# Redesigning a nanobody against a bacterial BRCT domain

The target, a BRCT domain-containing protein from a Gammaproteobacteria bacterium: MWEDKIDQLRIAGATYCLTGDFVSGDRDAVDMMLRCLGATTSTSVNRSVDYLVIGTLASHDWLYTSHGRKIEKALHLKREGSPIAVITERTLLKHTRQLTNPV

The starting binder, a 126-residue nanobody: QVQLQESGGGLVQAGGSLTLSCAVSGLTSSNYAMGWFRQAPGKEREFVAAIIWSSGSTYYTDSVKGRFTISRDNAKNTVFLQMNSLKPEDTAVYYCAALDLSPPNTKNGDFGYDYWGQGTQVTVSS

The two are predicted to dock like this:
């Protein structure tokens, strides 16, 4: 798995970049959730991004390639020493599920 | 000019209840969220609760879920935070904040929110 392993996910005060199609809802809905929780979202991968979140596609290929433009940029930043973490939609939802209202 | 005005803070005993209010004026967006954050002495500001204005969807941090309720009055552009079963660890300055949910932008403001109130002190004594 090319996903970075994390124990805790910082949301408020962190910057997120989302890429790919999301199965839990559209990407805009996930973006809105993160922003409501106090995160900043970015349309590009840059030095200010703390997390790159890869959406789960019906196409299996997205999860097994690291060659999307945003994924390549994140890997480049990691090689330069950035603490950027690359995680999946599944990992994000696992850490945020208890924060939503529908209990 | 967007303005946020918190009210309702005060001193309360543990186990008690308090209702915070935040009056909003000057917002021109129809797509926004209102949030409550808090900051205890010596700690970083933390997310407490948020509500998406149009849908009424709400979010809570784990430590307040089941005890705090965020709600809104559409007619008066006012958001509320009902705080029940208060604990000493809830002691903080509580800030109201507003977030314009327009398409992503380059804002790198405080916790992603665009506008902030001055804060209201909540003190919970044991």
């Amino acid at each position: 798995m090319w996903e970075d392993k994390i124990d805790q996910l910082r949301i408020a005060g962190a910057t997120y970049c989302l890429t790919g199609d999301f199965v839990s809802g559209d990407r805009d809905a996930v973006d809105m959730m993160l922003r409501c929780l106090g995160a900043t979202t970015s349309t590009s991968v840059n030095r200010s991004v703390d997390y790159l979140v890869i959406g789960t596609l019906a196409s299996h290929d997205w999860l097994y390639t690291s060659h999307g433009r945003k994924i390549e940029k994140a890997l480049h930043l990691k090689r330069e020493g950035s603490p950027i973490a690359v995680i999946t939609e599944r990992t994000l939802l696992k850490h945020t599920r208890q924060l939503t209202n529908p209990v | 000019q967007v303005q946020l005005q918190e009210s309702g803070g005060g001193l309360v005993q543990a186990g008690g209840s308090l209702t915070l209010s935040c009056a909003v004026s000057g917002l021109t967006s129809s797509n926004y969220a209102m949030g409550w954050f808090r900051q205890a002495p010596g700690k970083e500001r933390e997310f407490v609760a948020a509500i998406i204005w149009s849908s009424g969807s709400t979010y809570y941090t784990d430590s307040v879920k089941g005890r705090f309720t965020i709600s809104r009055d559409n007619a008066k552009n006012t958001v509320f935070l009902q705080m029940n079963s208060l604990k000493p660890e809830d002691t903080a300055v509580y800030y109201c904040a507003a977030l314009d949910l327009s398409p992503p932008n380059t804002k790198n403001g405080d916790f992603g929110y665009d506008y902030w109130g001055q804060g209201t002190q909540v003190t919970v004594s044991s």

The site centered on the target's Met32–Leu37 helix, flanked by a strand around Thr41, a loop at Ala12–Gly13 and the segment from Gln98 to Asn101. The nanobody approached it with its framework and two complementarity-determining loops, CDR2 and CDR3. Residues are numbered sequentially along each chain, not by an antibody scheme.

All structures and changes in binding were computed, not measured. Each design altered the best binder so far, called the parent sequence.

## Design 1

Thr58Ser + Asp100Ser was predicted to be about indistinguishable from the parent sequence in binding. In CDR2, Ser58 lost threonine's hydrogen bonds to target Asn101, at no evident cost. In CDR3, position 100 still bonded to target Arg35 through its backbone, which requires no acidic side chain.

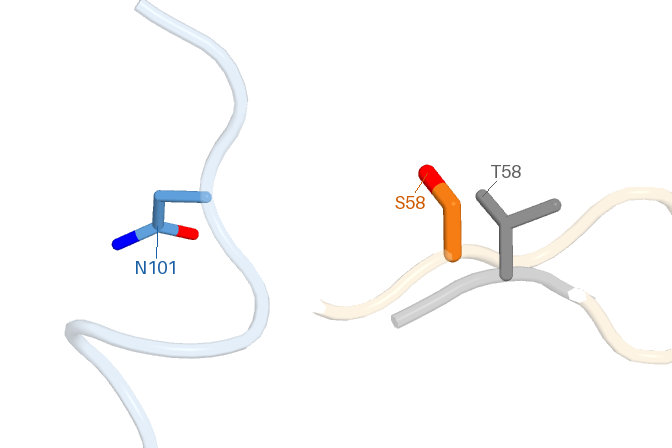
Thr58Ser beside target Asn101, with the old side chain gray, the new one orange and target residues blue. Throughout, dashed lines are the polar contacts of just the one model drawn; the text goes by what most predictions agree on, which may be fewer bonds.

## Design 2

With Leu99Arg + Pro104Ile, predicted binding regressed. In CDR3, Arg99 retained leucine's packing against target Arg35 and added hydrogen bonds to the target backbone at Arg35 and Ala39. Neighboring positive charges may have offset those gains. Position 104 made no lasting contact before or after.

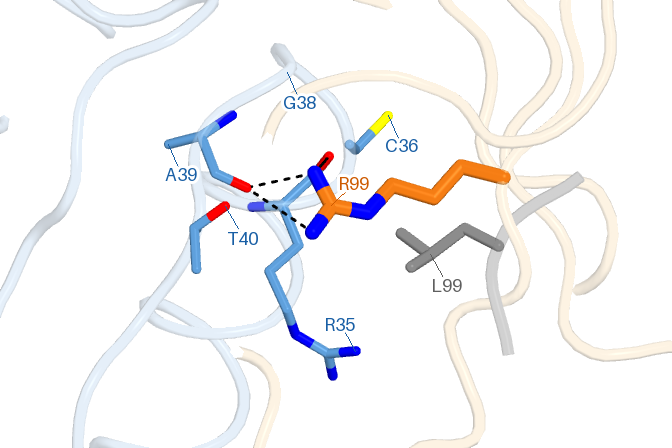
Leu99Arg with target Arg35, Cys36 and Ala39.

## Design 3

Carrying Pro104Phe + Asn105Ser, the binder was essentially unchanged in predicted binding. The new ring found no stable partner, and Ser105 only grazed target Arg35, much as asparagine had.

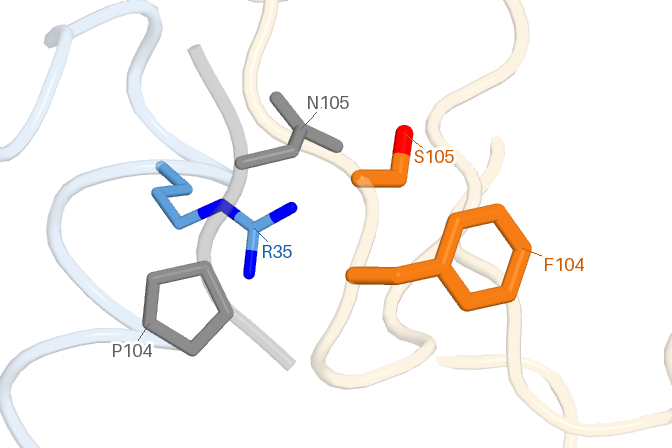
Pro104Phe + Asn105Ser near target Arg35, with the old binder overlaid on the new pose.

## Design 4

Grafting Leu99Glu + Pro104Phe + Lys107Arg + Asn108Pro onto the parent sequence loosened its modelled grip. Glu99 formed a salt bridge with target Arg35, while the other changed CDR3 residues made no lasting contacts. Framework Asp62 lost its hydrogen bond to target Gln98. Proline may have constrained the loop unfavorably, but no change was isolated.

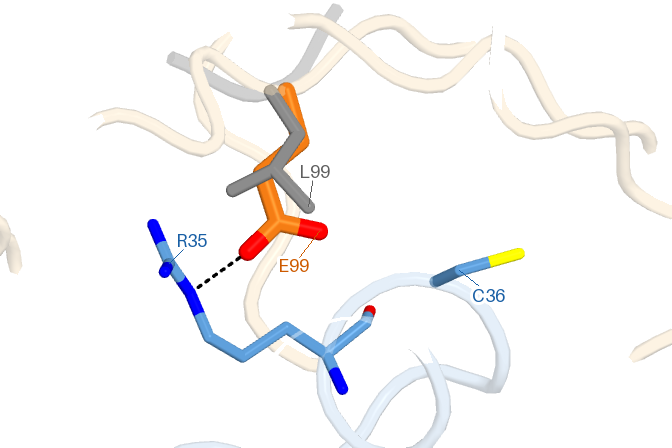
Leu99Glu with target Arg35 and Cys36.

## Design 5

Asn108Tyr + Phe111Asn was predicted to bind about as tightly as the parent sequence. Removing the Phe111 ring gave up packing against target Ala12 and Gly13. However, Tyr108 now lay against target Ser42, and the binder's Asp110 backbone bonded to target Thr40, possibly compensating.

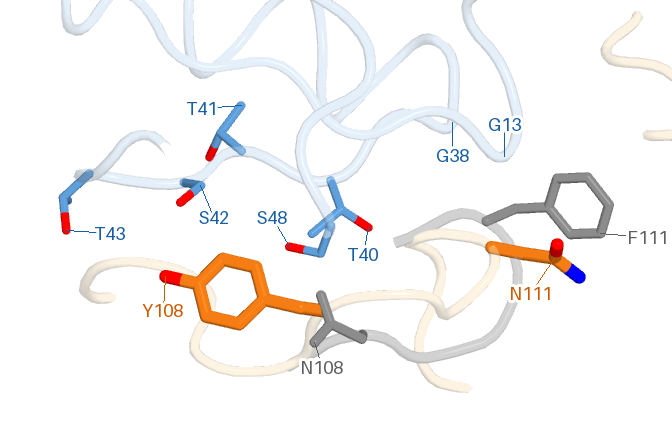
Asn108Tyr + Phe111Asn with target Gly13, Thr40 and Ser42.

## Design 6

With Leu99Glu + Pro104Phe + Asn105Gly + Lys107Arg, predicted binding regressed sharply, and no reliable complex emerged. Glycine at the edge of the interface may have made CDR3 too flexible, though the old contacts did not explain so large a loss.

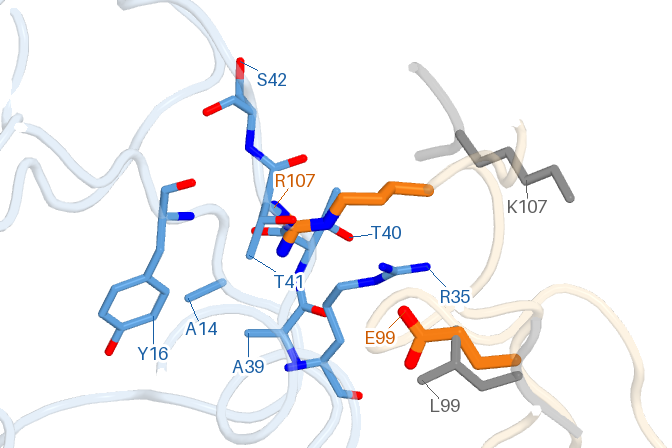
Leu99Glu + Lys107Arg near target Arg35 and Thr40, overlaid on the earlier design's pose.

## Design 7

Carrying Ile52Gln + Tyr59Lys + Ser102Pro + Phe111Val, the binder was severely impaired in predicted binding and could not be placed with confidence. In CDR2, Ile52 had covered target Met32 and Cys36, and Tyr59 had covered target Met33, Cys36, Leu37 and Thr100. Polar replacements probably suited this largely hydrophobic surface poorly, although the CDR3 changes may have contributed.

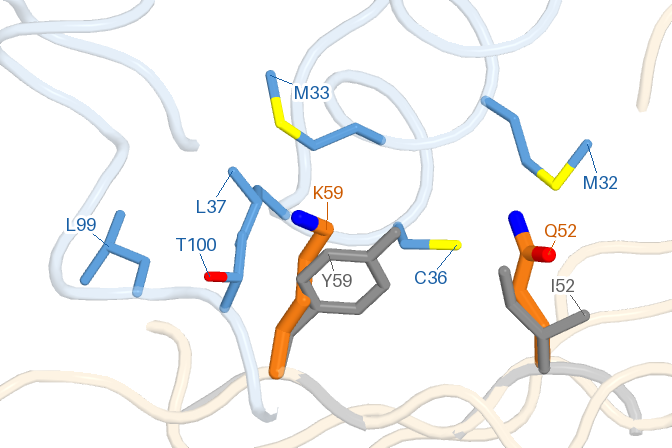
Ile52Gln + Tyr59Lys with target Met32, Met33, Cys36 and Leu37, overlaid on the earlier design's pose.

## Design 8

Grafting Tyr59Ile + Ser102Leu + Lys107Leu + Tyr113Phe onto the parent sequence greatly loosened its modelled grip, leaving the pose unresolved. Isoleucine lacked the broad ring of Tyr59, and phenylalanine lacked the hydroxyl with which Tyr113, in CDR3, could bond to the backbone of target Cys36. Either loss might have mattered.

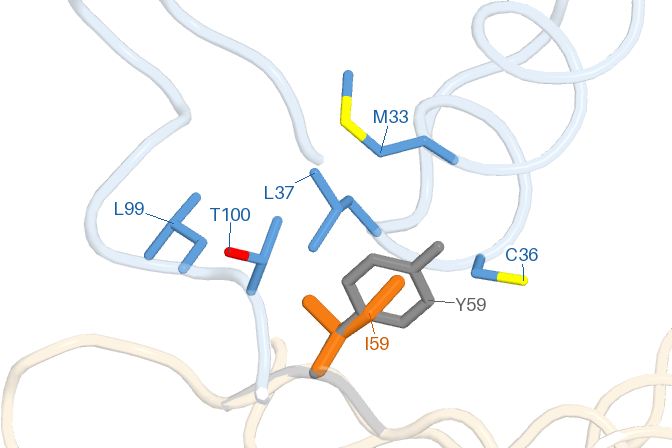
Tyr59Ile with target Met33, Cys36 and Leu37, overlaid on the earlier design's pose.

## Design 9

Ala33Ile + Tyr59Leu was predicted to bind far more loosely, with no dependable pose. Ala33, in CDR1, had just reached target Cys36. Isoleucine may have crowded that spot, or leucine may have covered the helix less well than tyrosine.

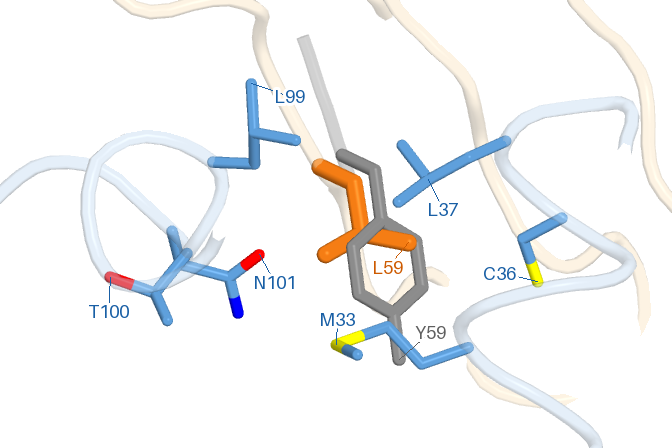
Tyr59Leu with target Met33, Cys36 and Leu37.

## Design 10

With Ser57Lys + Tyr59Trp, predicted binding improved, and this design became the parent sequence. The larger ring retained tyrosine's contacts and also reached target Leu99. Lys57, like serine, made no persistent contact. Broader packing was a plausible explanation, but an indirect effect of lysine could not be excluded.

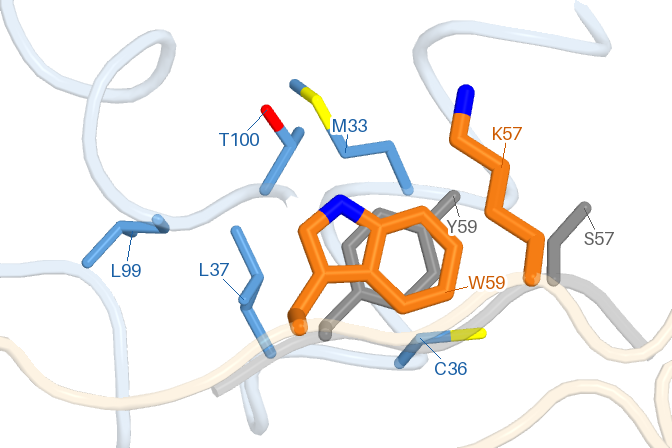
Ser57Lys + Tyr59Trp with target Met33, Leu37 and Leu99.

## Design 11

Carrying Trp59Tyr + Asp100Asn + Pro103Ile + Asn105Arg, the binder was about unchanged in predicted binding, so the parent sequence stayed. Tyr59 gave up the packing against target Leu99, and Asn100 preserved the backbone bond to target Arg35. Ile103 added its own backbone bond to that arginine, perhaps offsetting the loss. Arg105 merely brushed target Thr40 and Thr41.

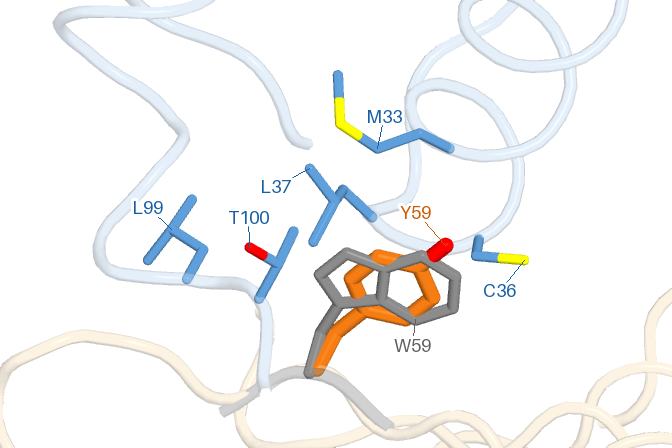
Trp59Tyr with target Met33, Leu37 and Leu99.

## Design 12

Grafting Ile52Met + Trp59Tyr + Leu99Glu + Pro103Ile onto the parent sequence improved its modelled grip, and all four changes were carried forward. Met52 covered target Met32 and Cys36 as isoleucine had, while Tyr59 again fell short of target Leu99.

CDR3 closed around target Arg35: Glu99 formed a salt bridge, Ile103 a backbone hydrogen bond, and Leu101 new packing. The binder's Asn105 also bonded to the backbone of target Ala39. Since Leu99Glu had appeared in poorer designs and Pro103Ile in a neutral one, the benefit probably depended on the combination.

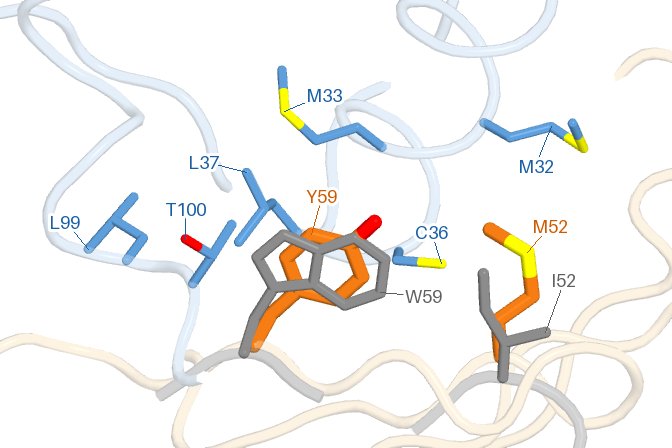
Ile52Met + Trp59Tyr with target Met32, Met33, Cys36 and Leu37.

## Design 13

Asn31Ala + Glu99Met + Leu101Tyr + Phe111Val was predicted to bind far more loosely and gave no convincing complex. Asn31 had been peripheral, but methionine removed the salt bridge, and tyrosine may have been too bulky between target Met32 and Arg35. Valine also offered less surface to target Ala12, Gly13 and Gly38.

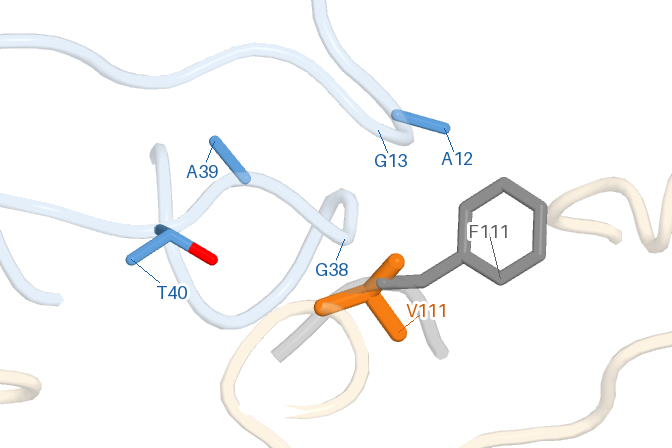
Phe111Val with target Ala12, Gly13 and Gly38.

## Design 14

With Ala33Ile + Tyr59Phe, predicted binding regressed steeply, and the pose became uncertain. Position 59 kept its ring and lost only a hydroxyl. Because Ala33Ile was shared with design 9, crowding against target Cys36 was the likelier cause.

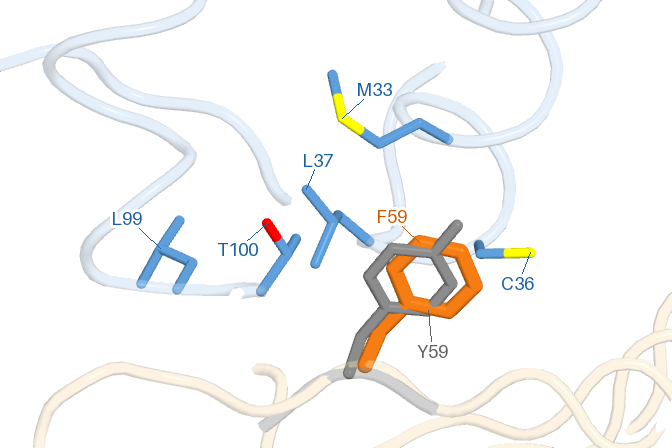
Tyr59Phe with target Met33, Cys36 and Leu37.

## Design 15

Carrying Asp100Thr + Leu101Pro, the binder was greatly impaired in predicted binding and had no reliable placement. Both original residues had bonded to target Arg35 through their backbones. Proline may have distorted this stretch while disturbing leucine's packing, though threonine's branching could also have contributed.

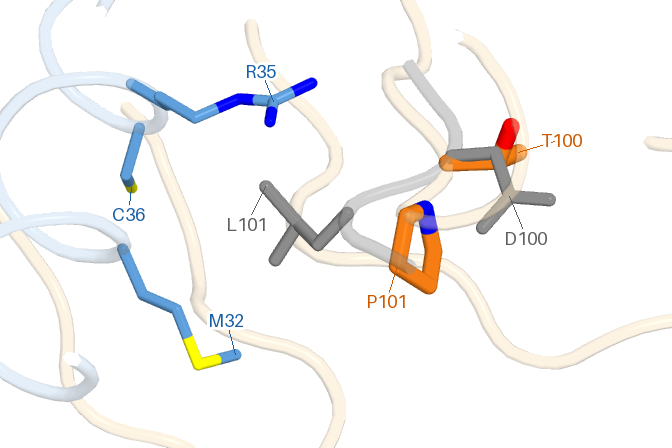
Asp100Thr + Leu101Pro with target Met32, Arg35 and Cys36.

## Design 16

Grafting Met52Pro + Asp100Asn + Leu101Asp + Phe111Gly onto the parent sequence drastically loosened its modelled grip, leaving no trustworthy pose. Asn100 had been tolerated in design 11. The other changes replaced hydrophobic packing residues, and Asp101 would have put a charge against target Met32, near the target's acidic Asp31.

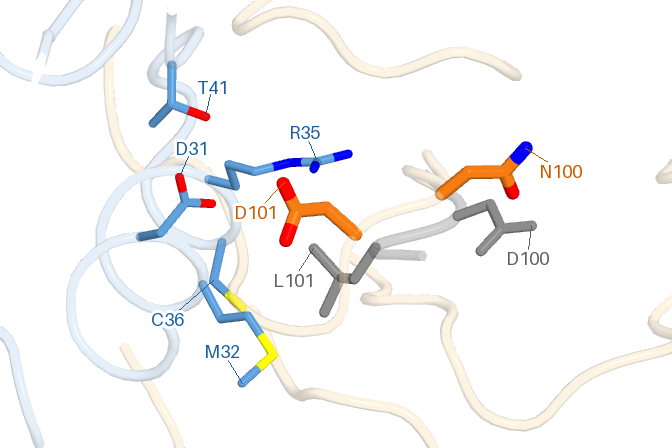
Asp100Asn + Leu101Asp with target Asp31, Met32 and Arg35, overlaid on the earlier design's pose.

## Design 17

Phe111Val + Tyr113Leu was predicted to bind far more loosely, again without a settled pose. Both rings had rested against target Gly38, and Tyr113 had also packed against target Cys36 and bonded to its backbone. Smaller aliphatic groups probably covered this surface poorly. Design 5 had tolerated losing Phe111, which cast more suspicion on the loss of Tyr113.

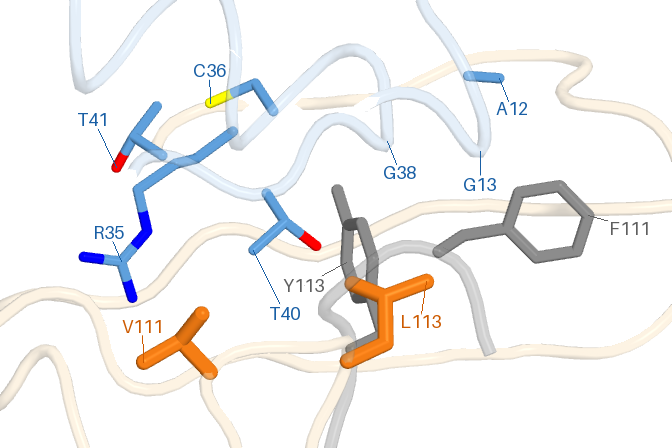
Phe111Val + Tyr113Leu with target Gly13, Cys36 and Gly38, overlaid on the earlier design's pose.

## Design 18

With Thr58Ser + Asn105Asp, predicted binding regressed. Ser58 gained a backbone bond to target Asn101, and Asp105 formed a salt bridge with target Arg35. However, position 105 lost its bond to the backbone of target Ala39, and the binder's Thr106 no longer packed against target Ser42. Aspartate lacks asparagine's side-chain hydrogen bond donor, and it may have added little at an arginine already paired with Glu99.

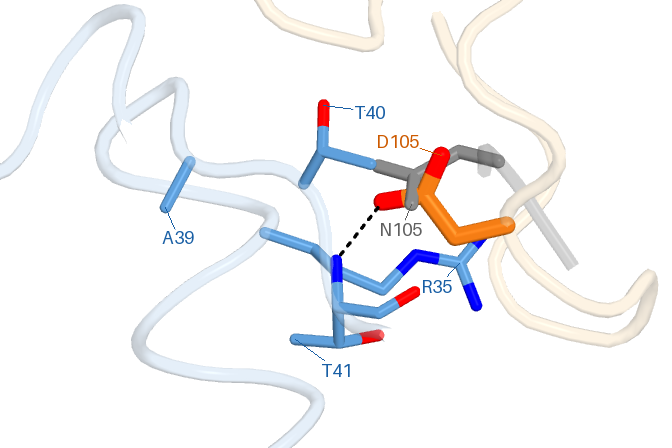
Asn105Asp with target Arg35, Ala39, Thr40 and Thr41.

## The resulting binder

Design 12 was the best overall, differing from the start by Ser57Lys + Ile52Met + Leu99Glu + Pro103Ile. It was predicted to bind far better than the starting nanobody, although its interface was modelled with only moderate confidence.

Its sequence: QVQLQESGGGLVQAGGSLTLSCAVSGLTSSNYAMGWFRQAPGKEREFVAAIMWSSGKTYYTDSVKGRFTISRDNAKNTVFLQMNSLKPEDTAVYYCAAEDLSIPNTKNGDFGYDYWGQGTQVTVSS

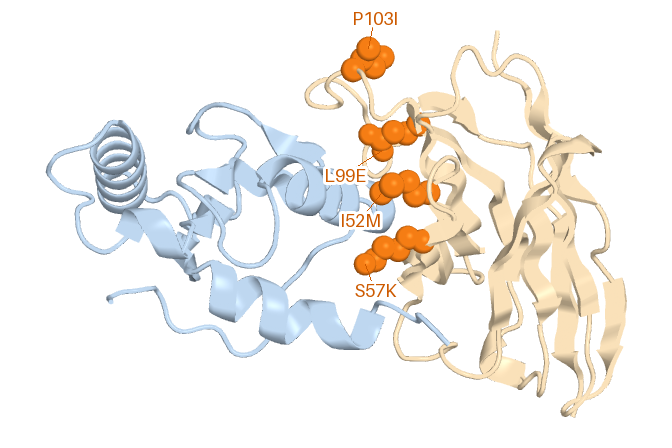
The final complex, with the target pale blue, the binder pale orange and side chains that differ from the start as orange spheres.

## What the target favored

The predictions favored hydrophobic cover for the target's Met32, Met33, Cys36 and Leu37. On the binder, this meant methionine or isoleucine at 52, tyrosine or tryptophan at 59, leucine at 101 and a small alanine at 33. Tyr113 supplied both a ring and a hydrogen bond, while Phe111 covered the target's Ala12–Gly13 loop but was replaceable in one combination. Framework Phe47, Tyr60 and Lys65 also held contacts but were never varied.

Target Arg35 was the polar focus. The favored binder met it with Glu99 and the backbones of residues 100, 101 and 103, while Asn105 bonded to the nearby target backbone. Position 100 tolerated aspartate, serine or asparagine.

The predictions argued against bulk at 33, arginine at 99, aspartate at 105, nonaromatic residues at 59, and replacing Leu101 or Tyr113. Every design altered several residues together, so these preferences remain inferences from combinations.